# Designing an antibody Fv against an acyl carrier protein from Myxococcia

Target, the acyl carrier protein: MSRAEILGRIQLMMKELFELDSVRVQPDARLVEDLELDSLDAIDLAVKVEETTGLAFDEARIRELRTVDDVIVAIEGIVSAQGLPALRSLAPAQTDR

Starting Fv, numbered sequentially along each chain: VH: QVQLVQSGAEVKKPGSSVKVSCKASGGSIRNFVISWVRQAPGQGLEWMGWIIPIAGKTNYAQKFQGRVIITADESSNTAYMELNSLKSEDTAVYYCAKIITNSSYIIYWPIVLLFDIWGQGTMVTVSS VL: DIVLTQTPLSLPVSLGDQASISCRSSQSLVNSRGKIYLHWYLQKPGQSPKLLIYKVSNRASGVPDRFSGSGSGTDFTLKISRVEAEDLGVYFCSQQSRDTPITFGAGTKLELK

Predicted structure:
Amino acid sequence: MSRAEILGRIQLMMKELFELDSVRVQPDARLVEDLELDSLDAIDLAVKVEETTGLAFDEARIRELRTVDDVIVAIEGIVSAQGLPALRSLAPAQTDR
Amino acid sequence: QVQLVQSGAEVKKPGSSVKVSCKASGGSIRNFVISWVRQAPGQGLEWMGWIIPIAGKTNYAQKFQGRVIITADESSNTAYMELNSLKSEDTAVYYCAKIITNSSYIIYWPIVLLFDIWGQGTMVTVSS
Amino acid sequence: DIVLTQTPLSLPVSLGDQASISCRSSQSLVNSRGKIYLHWYLQKPGQSPKLLIYKVSNRASGVPDRFSGSGSGTDFTLKISRVEAEDLGVYFCSQQSRDTPITFGAGTKLELK
Repeated sequence: MSRAEILGRIQLMMKELFELDSVRVQPDARLVEDLELDSLDAIDLAVKVEETTGLAFDEARIRELRTVDDVIVAIEGIVSAQGLPALRSLAPAQTDR
Repeated sequence: QVQLVQSGAEVKKPGSSVKVSCKASGGSIRNFVISWVRQAPGQGLEWMGWIIPIAGKTNYAQKFQGRVIITADESSNTAYMELNSLKSEDTAVYYCAKIITNSSYIIYWPIVLLFDIWGQGTMVTVSS
Repeated sequence: DIVLTQTPLSLPVSLGDQASISCRSSQSLVNSRGKIYLHWYLQKPGQSPKLLIYKVSNRASGVPDRFSGSGSGTDFTLKISRVEAEDLGVYFCSQQSRDTPITFGAGTKLELK
């Protein structure tokens, strides 16, 4: 998948989880400072990425996320390891705790 | 299933100290954020502070700064709250509570203090 | 600090009644993204508090759908559509806002008439 396709799927995810308009969800946007996400939102994001990709986010990687671009890079790494046919479609999912 | 079990009730004299334990099971305390909250008889809840064991960080409510020490011991899977220079108004039930988020995710994220698992409470009575 | 004022302080009911509990904050709890960190806990007699509702309207796991939360700004409400014996106890609202300590309301005691 291209970076543009991954960004589009992240924008859908952020809209569904956090009601963030796509215009705000750009690669240079900072997750905490610009998008105002918190520790509960980080869990929701990690769960949603796992549902979408079939792989759990590494805990260390979640701690290092700062921008939307960091999320793109993390998803690129997952897609490369599994290959494109294994990537699940992005669909709305309920937050799980 | 995560559970928090606290030490038993204590009777203390003014000017002394108390140390309440909070033993976790069903998960490692290293991965929790443990908060302490007290409730004086007939009163509401009052937040005292929290500890993030994996980061070695504590945060204390200003009212208790200098009197409270919150610690965690990973080998015994137990958190502790020590309150010094006890006064009669410190008579309360003391609770430990785990926040819903896993501390390993949240060292750099703003922490939401949403308490999903609570200990059973420890009555501390301060009287002469 | 943000003060949460609950009304009523005592709410006598019969089983099967609808109950409504108010929590008012001394300042708006809405952040710049429109999110509100206002939560509700139930403390049954002789027990520790238990989370009921988080972020205004979301039920915690295992909480029956007869409980609902609503509100925005400074005014928040917890409703119980049909009170059961297991619902008796003290209800507390709590809030967390940026740069302020977490605070709790004084509680509303739901009790039989």

All structures and binding effects described here are computed predictions, not laboratory measurements.

## Variant 1

Heavy Y108F + light Y37R + light Y54F + light K55R is predicted to impair binding. In the starting design, heavy Y108 lies against target R66, light Y37 hydrogen-bonds to target D38, and light K55 touches target L40 and forms a salt bridge with D41. Framework residue light Y54 only grazes target R97. The variant has no reliable pose, so the loss cannot be traced to particular contacts. The starting Fv remains the working design.

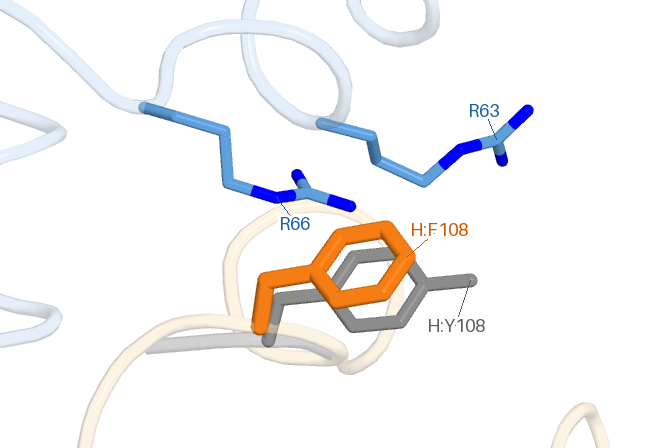
Heavy Y108F near target R63 and R66, with the old side chain in gray, the new one in orange and target residues in blue. These views use one predicted model apiece and draw its polar contacts as dashes; the discussion ignores those that don't recur across predictions.

## Variant 2

Heavy I106V is predicted to improve binding greatly. This CDR-H3 residue only brushes target S39, whether it is isoleucine or valine, and heavy V112 loses its backbone hydrogen bond to that serine. The contacts do not explain the gain, though a smaller side chain may let the loop settle more comfortably. This becomes the working design.

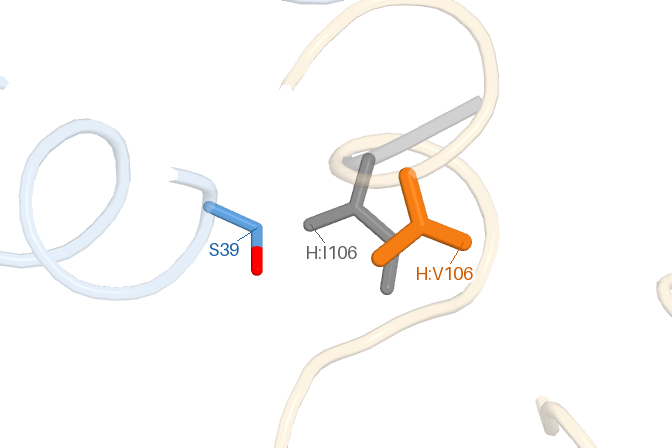
Heavy I106V beside target S39.

## Variant 3

The model expects heavy I54S + heavy Y108L + light R33I + light Y37L to impair binding. Heavy L108 keeps contact with target R66 and reaches R63, but gives up the tyrosine's contact with V32 and hydrogen bond to E33. Light L37 cannot hydrogen-bond to target D38. Light I33 extends from target E36 to L20, R24 and L35, while heavy position 54 stays clear of the target. The added contacts apparently do not offset the losses, and the set is dropped.

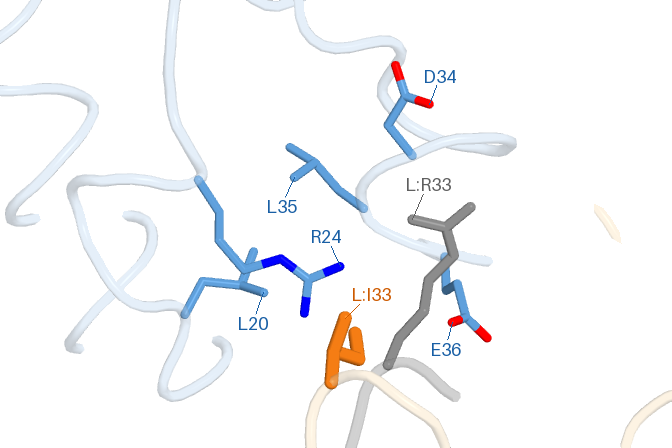
Light R33I among target L20, R24, L35 and E36, with the old binder overlaid on the new pose.

## Variant 4

Heavy S104A leaves predicted binding about the same. The serine in CDR-H3 rests against target R63, and alanine keeps that contact while adding E59. Elsewhere, heavy V112 regains its backbone hydrogen bond to target S39 and heavy T101 loses touch with L40. The serine hydroxyl seems dispensable, but the working design is unchanged.

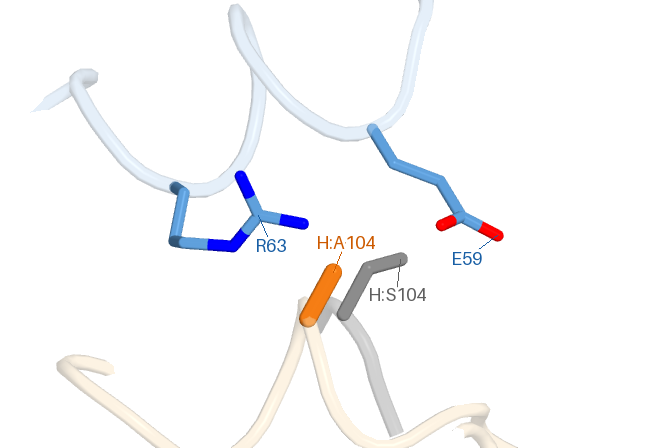
Heavy S104A with target E59 and R63.

## Variant 5

With heavy T101I, the prediction is for impaired binding. Both side chains sit in CDR-H3 against the helical target residues S39, L40 and I43, and heavy Y108 even gains a contact with target E33. The contacts give no clear cause; isoleucine may be too bulky here despite its hydrophobic neighbors. Threonine stays.

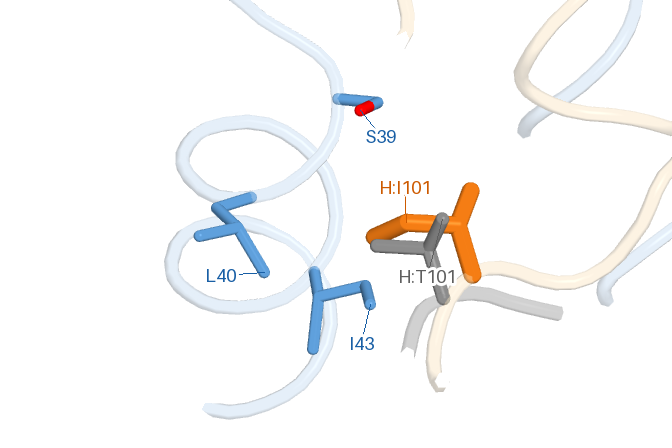
Heavy T101I against target S39, L40 and I43.

## Variant 6

Heavy V106P + heavy Y108F + heavy V112G + light Y37N is predicted to impair binding severely. The model cannot place this variant with confidence. Phenylalanine lacks the hydroxyl that heavy Y108 offers target E33, glycine removes the side chain covering target D38 and L40, and asparagine shortens the light chain's reach toward D38. Proline and glycine could also reshape CDR-H3, but these are only possibilities. None of the replacements is kept.

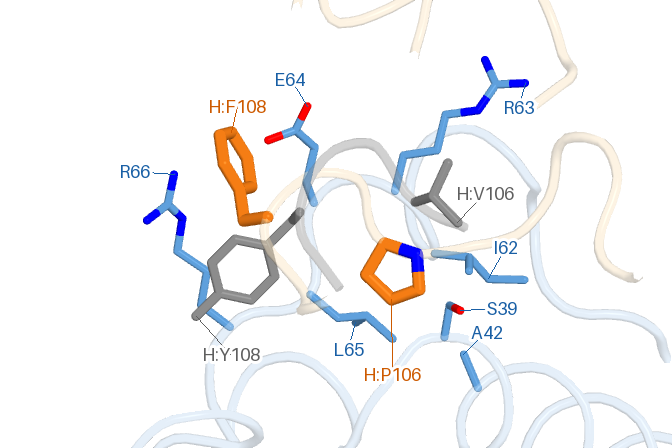
Heavy Y108F and heavy V106P near target S39, A42, R63 and R66.

## Variant 7

For heavy S104T + heavy Y105A + heavy I107K + light R33S, the model predicts greatly impaired binding. Heavy Y105 covers a hydrophobic patch of target A42, I43 and I62, which alanine cannot reach. Heavy I107 leans on target R63, whereas lysine makes no lasting contact, perhaps because like charges repel. Heavy T104 shifts from target R63 to E59, and light S33 still touches target E36. Lost hydrophobic contact is a plausible cause, and the working design stands.

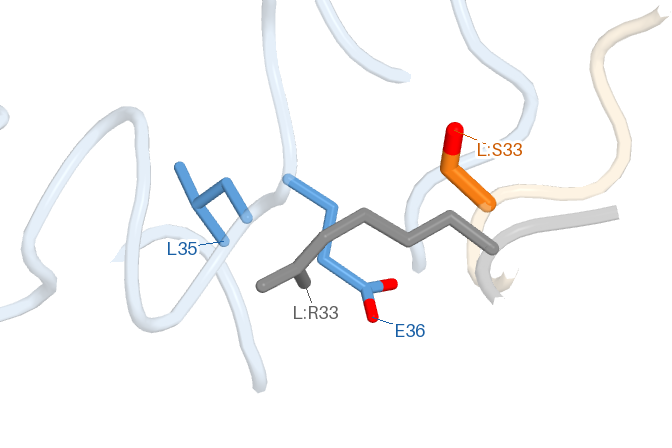
Light R33S beside target L35 and E36, with the old binder overlaid on the new pose.

## Variant 8

On its own, heavy Y108L is predicted to impair binding sharply. Tyrosine spans target V32 and R66 and hydrogen-bonds to E33. Leucine lies along R63, E64 and R66 instead, abandoning V32 and E33. Two hydrogen bonds appear elsewhere, but light K35 and light K55 lose salt bridges to target D41 and D38, respectively. This single replacement suggests that the long, hydroxyl-tipped ring helps position the whole Fv. Tyrosine is retained.

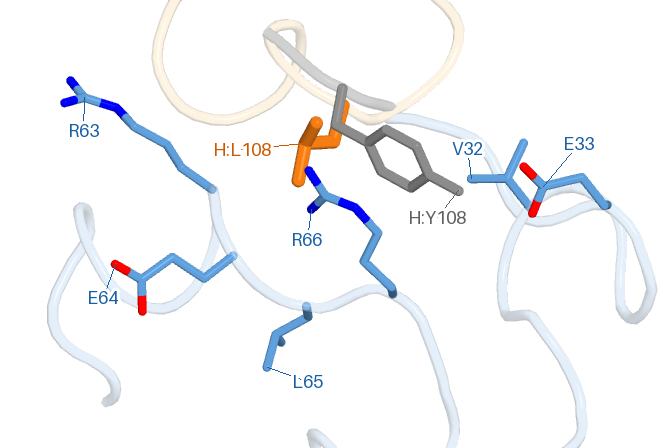
Heavy Y108L among target V32, E33, R63, E64 and R66.

## Variant 9

Heavy I111P makes no appreciable difference to predicted binding. Either residue has only glancing contact with target S39, and the surrounding shifts match those in variant 4. This CDR-H3 position appears to tolerate proline without benefiting from it, so the replacement is not carried forward.

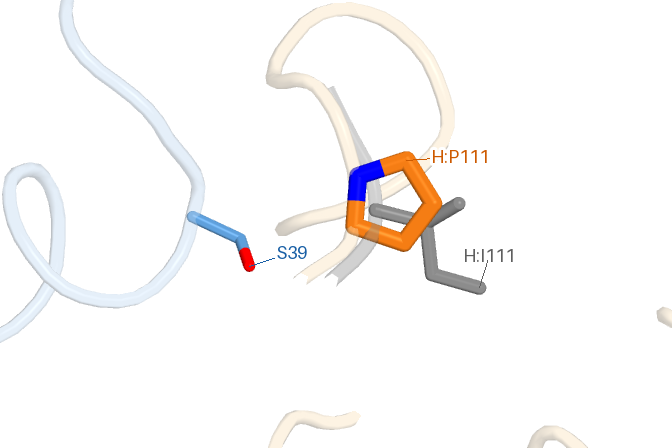
Heavy I111P next to target S39.

## Variant 10

Heavy S104I + heavy Y108R + heavy P110D + heavy L114V is expected to impair binding greatly. No dependable pose emerges. In the working design, heavy P110 nestles against target V32 and D38 while its backbone hydrogen-bonds to S39. Aspartate could put negative charge beside target D38, just as arginine at heavy 108 could put positive charge beside target R66. Heavy S104 originally touches target R63, and heavy L114 only skims L40. Charge repulsion is a reasonable guess, and the set is discarded.

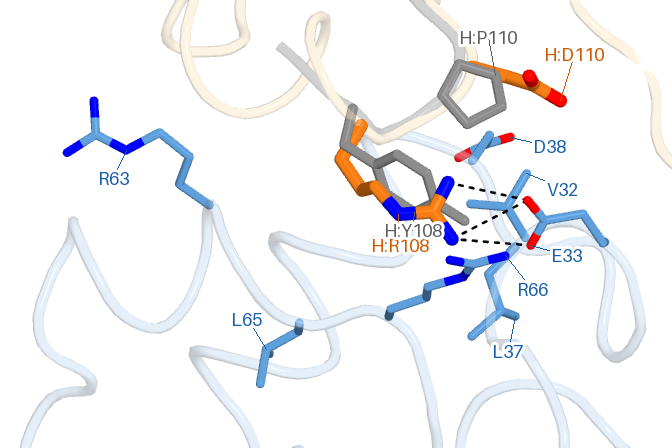
Heavy Y108R and heavy P110D near target V32, E33, D38 and R66.

## Variant 11

Heavy S103A + heavy S104A + heavy W109F + light I102L is predicted to improve binding. Heavy F109 fills the same site as tryptophan, lined by target L31, V32, L37, D38, S39 and A42, although the hydrogen bond to the I62 backbone disappears. Heavy A104 trades target R63 for E59 and I62, and heavy Y108 gains contacts with target E33 and L65. Heavy 103 and light 102 stay off the target.

The smaller ring may let the loop seat better, but no variant tests it separately, and heavy S104A alone was neutral. All four replacements enter the working design.

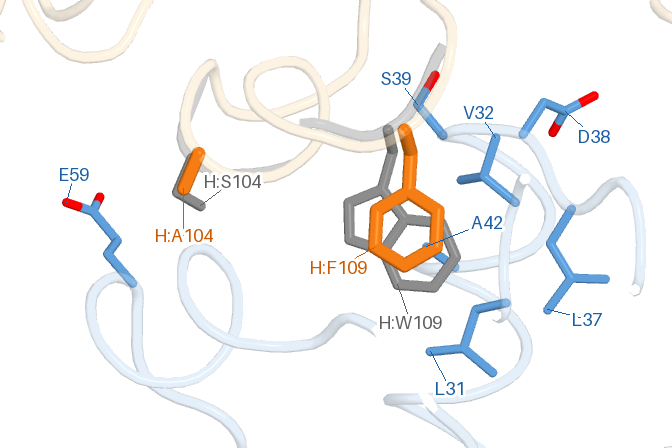
Heavy W109F and heavy S104A with target L31, V32, L37, A42 and E59.

## Variant 12

Heavy R30N + heavy P110I + light S32R + light R33L brings a large predicted impairment of binding. Heavy I110 still touches target V32 and D38 but keeps only one of proline's two hydrogen bonds to S39. Light L33 loses arginine's salt bridge to target D41 and hydrogen bond to the E36 backbone. Light R32 turns a hydrogen bond with target E36 into a salt bridge, and heavy 30 makes no stable contact. New salt bridges, including two to target D38, seem unable to compensate. The working design stays.

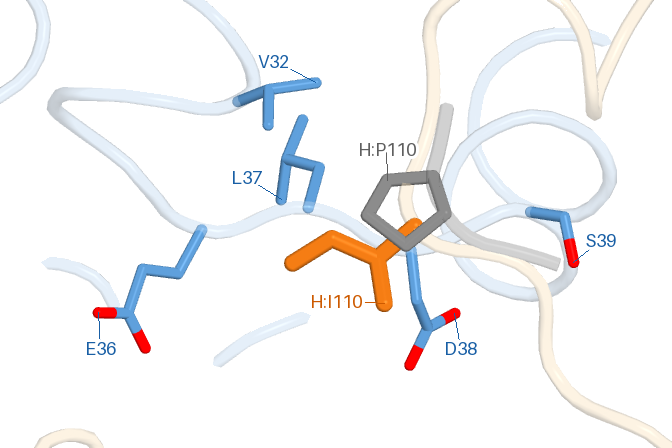
Heavy P110I beside target V32, D38 and S39.

## Variant 13

The model predicts that heavy R30K + heavy I107Q + heavy Y108F + light Y37F impairs binding greatly. Heavy Y108 now hydrogen-bonds to target E33 and to the backbones of V32 and R66. Phenylalanine still touches V32 and R66 but makes none of these bonds. Light F37 likewise loses its hydrogen bond to target D38, heavy Q107 largely withdraws from target R63, and heavy 30 remains out of contact. The result fits a need for the heavy Y108 hydroxyl without isolating it. Nothing is carried forward.

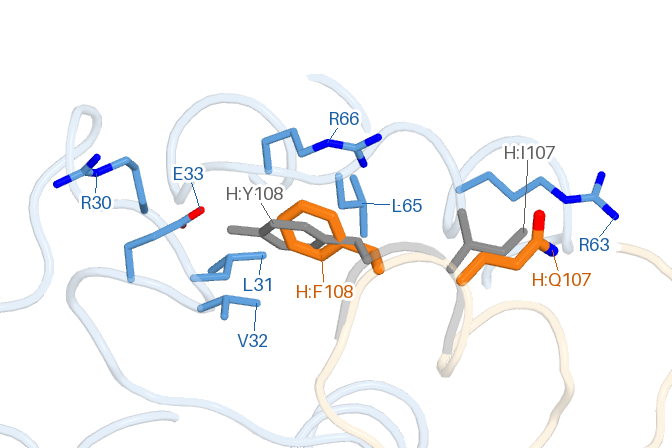
Heavy Y108F and heavy I107Q near target V32, E33, R63 and R66.

## Variant 14

Heavy R30L + heavy T101D + heavy Y108F + light Y37R is also predicted to impair binding severely. Heavy D101 adds a hydrogen bond to target S39, light R37 forms a salt bridge with target D38, and heavy L30 stays away from the target. Heavy F108, however, loses the tyrosine's hydrogen bonds and slips from target V32, E33 and L65 toward R63. That loss may outweigh the new polar pairs. The working design is unchanged.

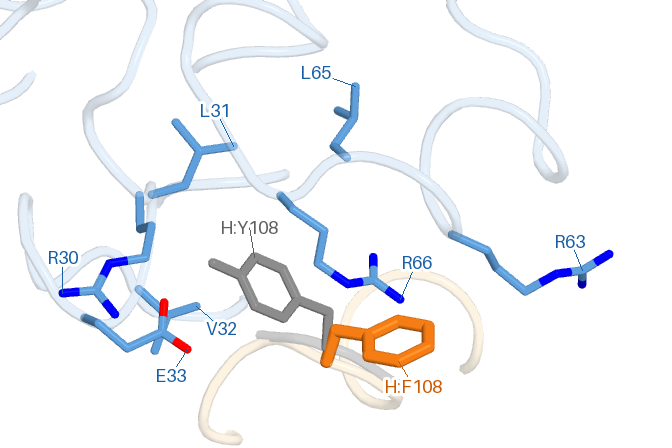
Heavy Y108F with target V32, E33, R63, L65 and R66.

## Variant 15

Heavy F32L + heavy I100Y + heavy L113Q + light K35Y is expected to improve binding. In CDR-H3, heavy I100 hardly reaches target L40, whereas tyrosine covers both L40 and I43, and heavy T101 gives up its I43 contact. In CDR-L1, light Y35 replaces lysine's salt bridge to target D41 with a hydrogen bond and close packing. Heavy 32 and heavy 113 make no persistent contact. Broader coverage of this helix by the two rings may explain the gain, though neither is tested alone. This is the new working design.

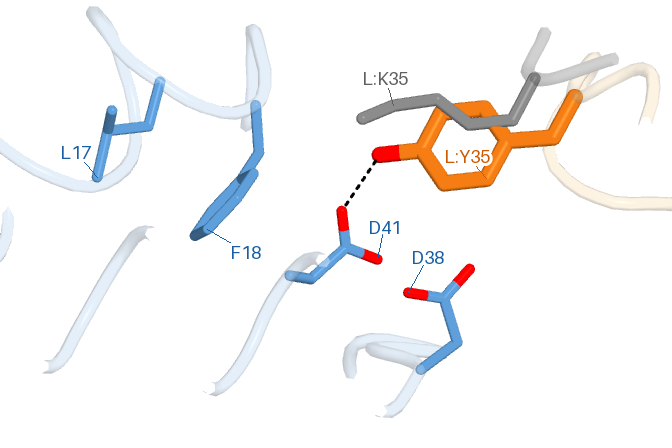
Light K35Y near target L17, F18, D38 and D41.

## Variant 16

With heavy N31Y + heavy I54W + heavy Y108E + heavy F109L, predicted binding is greatly impaired. Heavy E108 forms a salt bridge with target R66 but loses the tyrosine's wider network. Heavy L109 retains only target D38 and A42, leaving L31, V32, L37 and S39. Heavy Y31 gains firmer contact with target E59, while heavy W54 lets go of E59 and keeps R63. Removing two neighboring aromatic anchors probably costs more than the additions supply, and the set is dropped.

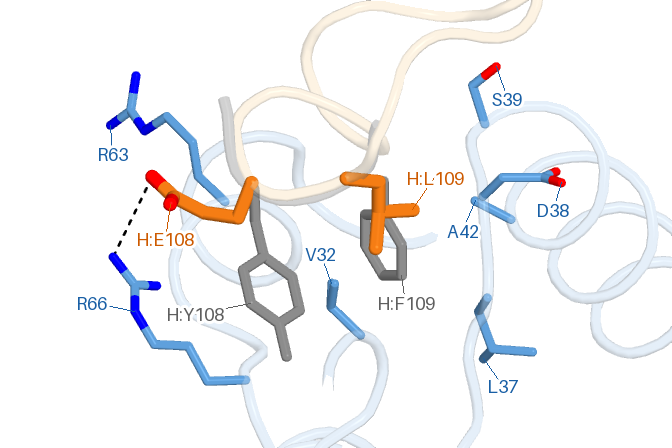
Heavy F109L and heavy Y108E among target V32, L37, D38, A42 and R66.

## Variant 17

Light Y37T is predicted to leave binding essentially unchanged. The shorter threonine loses the hydrogen bond to target D38 and only just reaches it. Nearby, light R33 gains contact with target L20 but loses its bond to the E36 backbone. The tyrosine's bond thus seems dispensable in this design, a caution against blaming it for earlier losses. The working design keeps tyrosine.

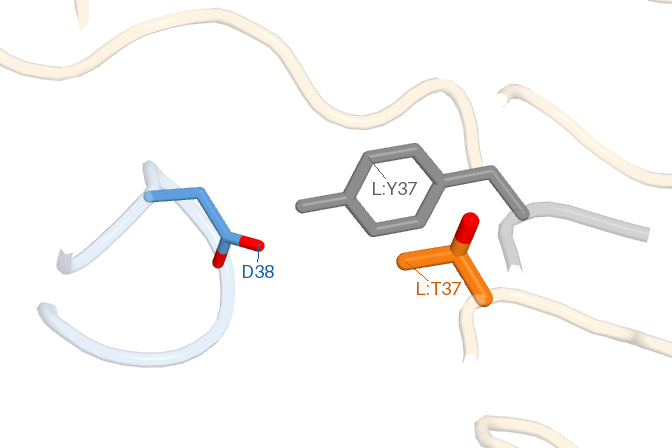
Light Y37T beside target D38.

## Variant 18

Heavy T101S + heavy Y105I + heavy I107F + heavy Y108N is predicted to impair binding. Heavy I105 keeps the target's A42, I43 and I62 patch and adds A46, heavy F107 stays on target R63, and heavy S101 remains marginal. Heavy N108 hydrogen-bonds to target R66 and the R63 backbone but no longer reaches V32, E33 or L65. Heavy P110 and light Y35 each lose a hydrogen bond too. Asparagine's shorter reach may contribute, and the variant is not adopted.

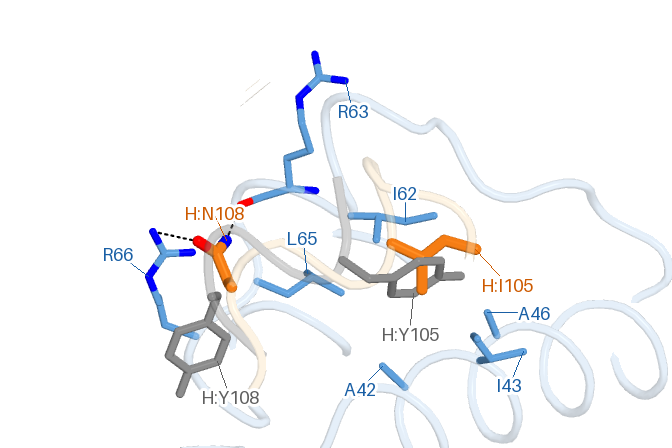
Heavy Y108N and heavy Y105I with target A42, I43, A46, I62, R63 and R66.

## The final design

Variant 15 is the best overall, with a confidently modelled interface and greatly improved predicted binding over the start. It carries heavy F32L + I100Y + S103A + S104A + I106V + W109F + L113Q and light K35Y + I102L.

Final Fv: VH: QVQLVQSGAEVKKPGSSVKVSCKASGGSIRNLVISWVRQAPGQGLEWMGWIIPIAGKTNYAQKFQGRVIITADESSNTAYMELNSLKSEDTAVYYCAKIYTNAAYVIYFPIVQLFDIWGQGTMVTVSS VL: DIVLTQTPLSLPVSLGDQASISCRSSQSLVNSRGYIYLHWYLQKPGQSPKLLIYKVSNRASGVPDRFSGSGSGTDFTLKISRVEAEDLGVYFCSQQSRDTPLTFGAGTKLELK

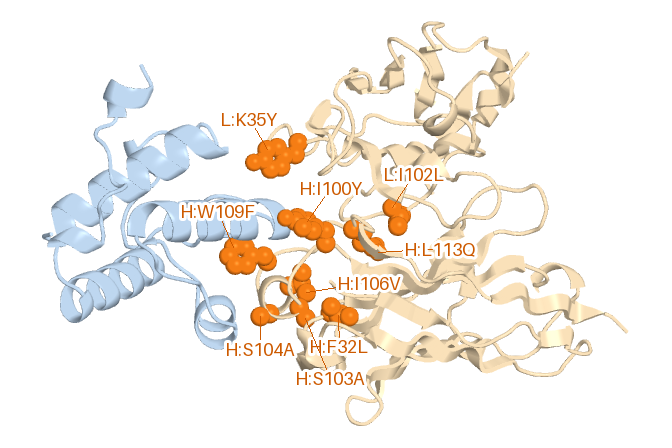
The final complex, with the target in pale blue, the binder in pale orange and side chains that differ from the start as orange spheres.

## What this target wants from a binder

The predictions favor an interface carried by an aromatic CDR-H3. The clearest preference is tyrosine at heavy 108, bridging target V32, E33, L65 and R66; every variant that replaces it fares worse. Heavy 109 suits an aromatic ring in the site lined by target L31, V32, L37 and A42, and heavy P110 holds the backbone against target S39. Large hydrophobic side chains at heavy 100 and 105 cover target L40, A42, I43 and I62, while a nonpolar heavy 107 rests on target R63. Valine is strongly favored over isoleucine at heavy 106, for reasons the contacts leave open.

On the light chain, the favored design meets acidic target E36 and D41 with positive charges and hydrogen-bond donors: light R33, Y35 and K55. Light 37, heavy 104 and heavy 111 each tolerate at least one alternative.

The predictions argue against isoleucine at heavy 101 and, less directly, against stripping hydrophobic contact from heavy 105, 107 or 109 or replacing heavy P110. New salt bridges do not rescue any variant that gives up the central CDR-H3 contacts.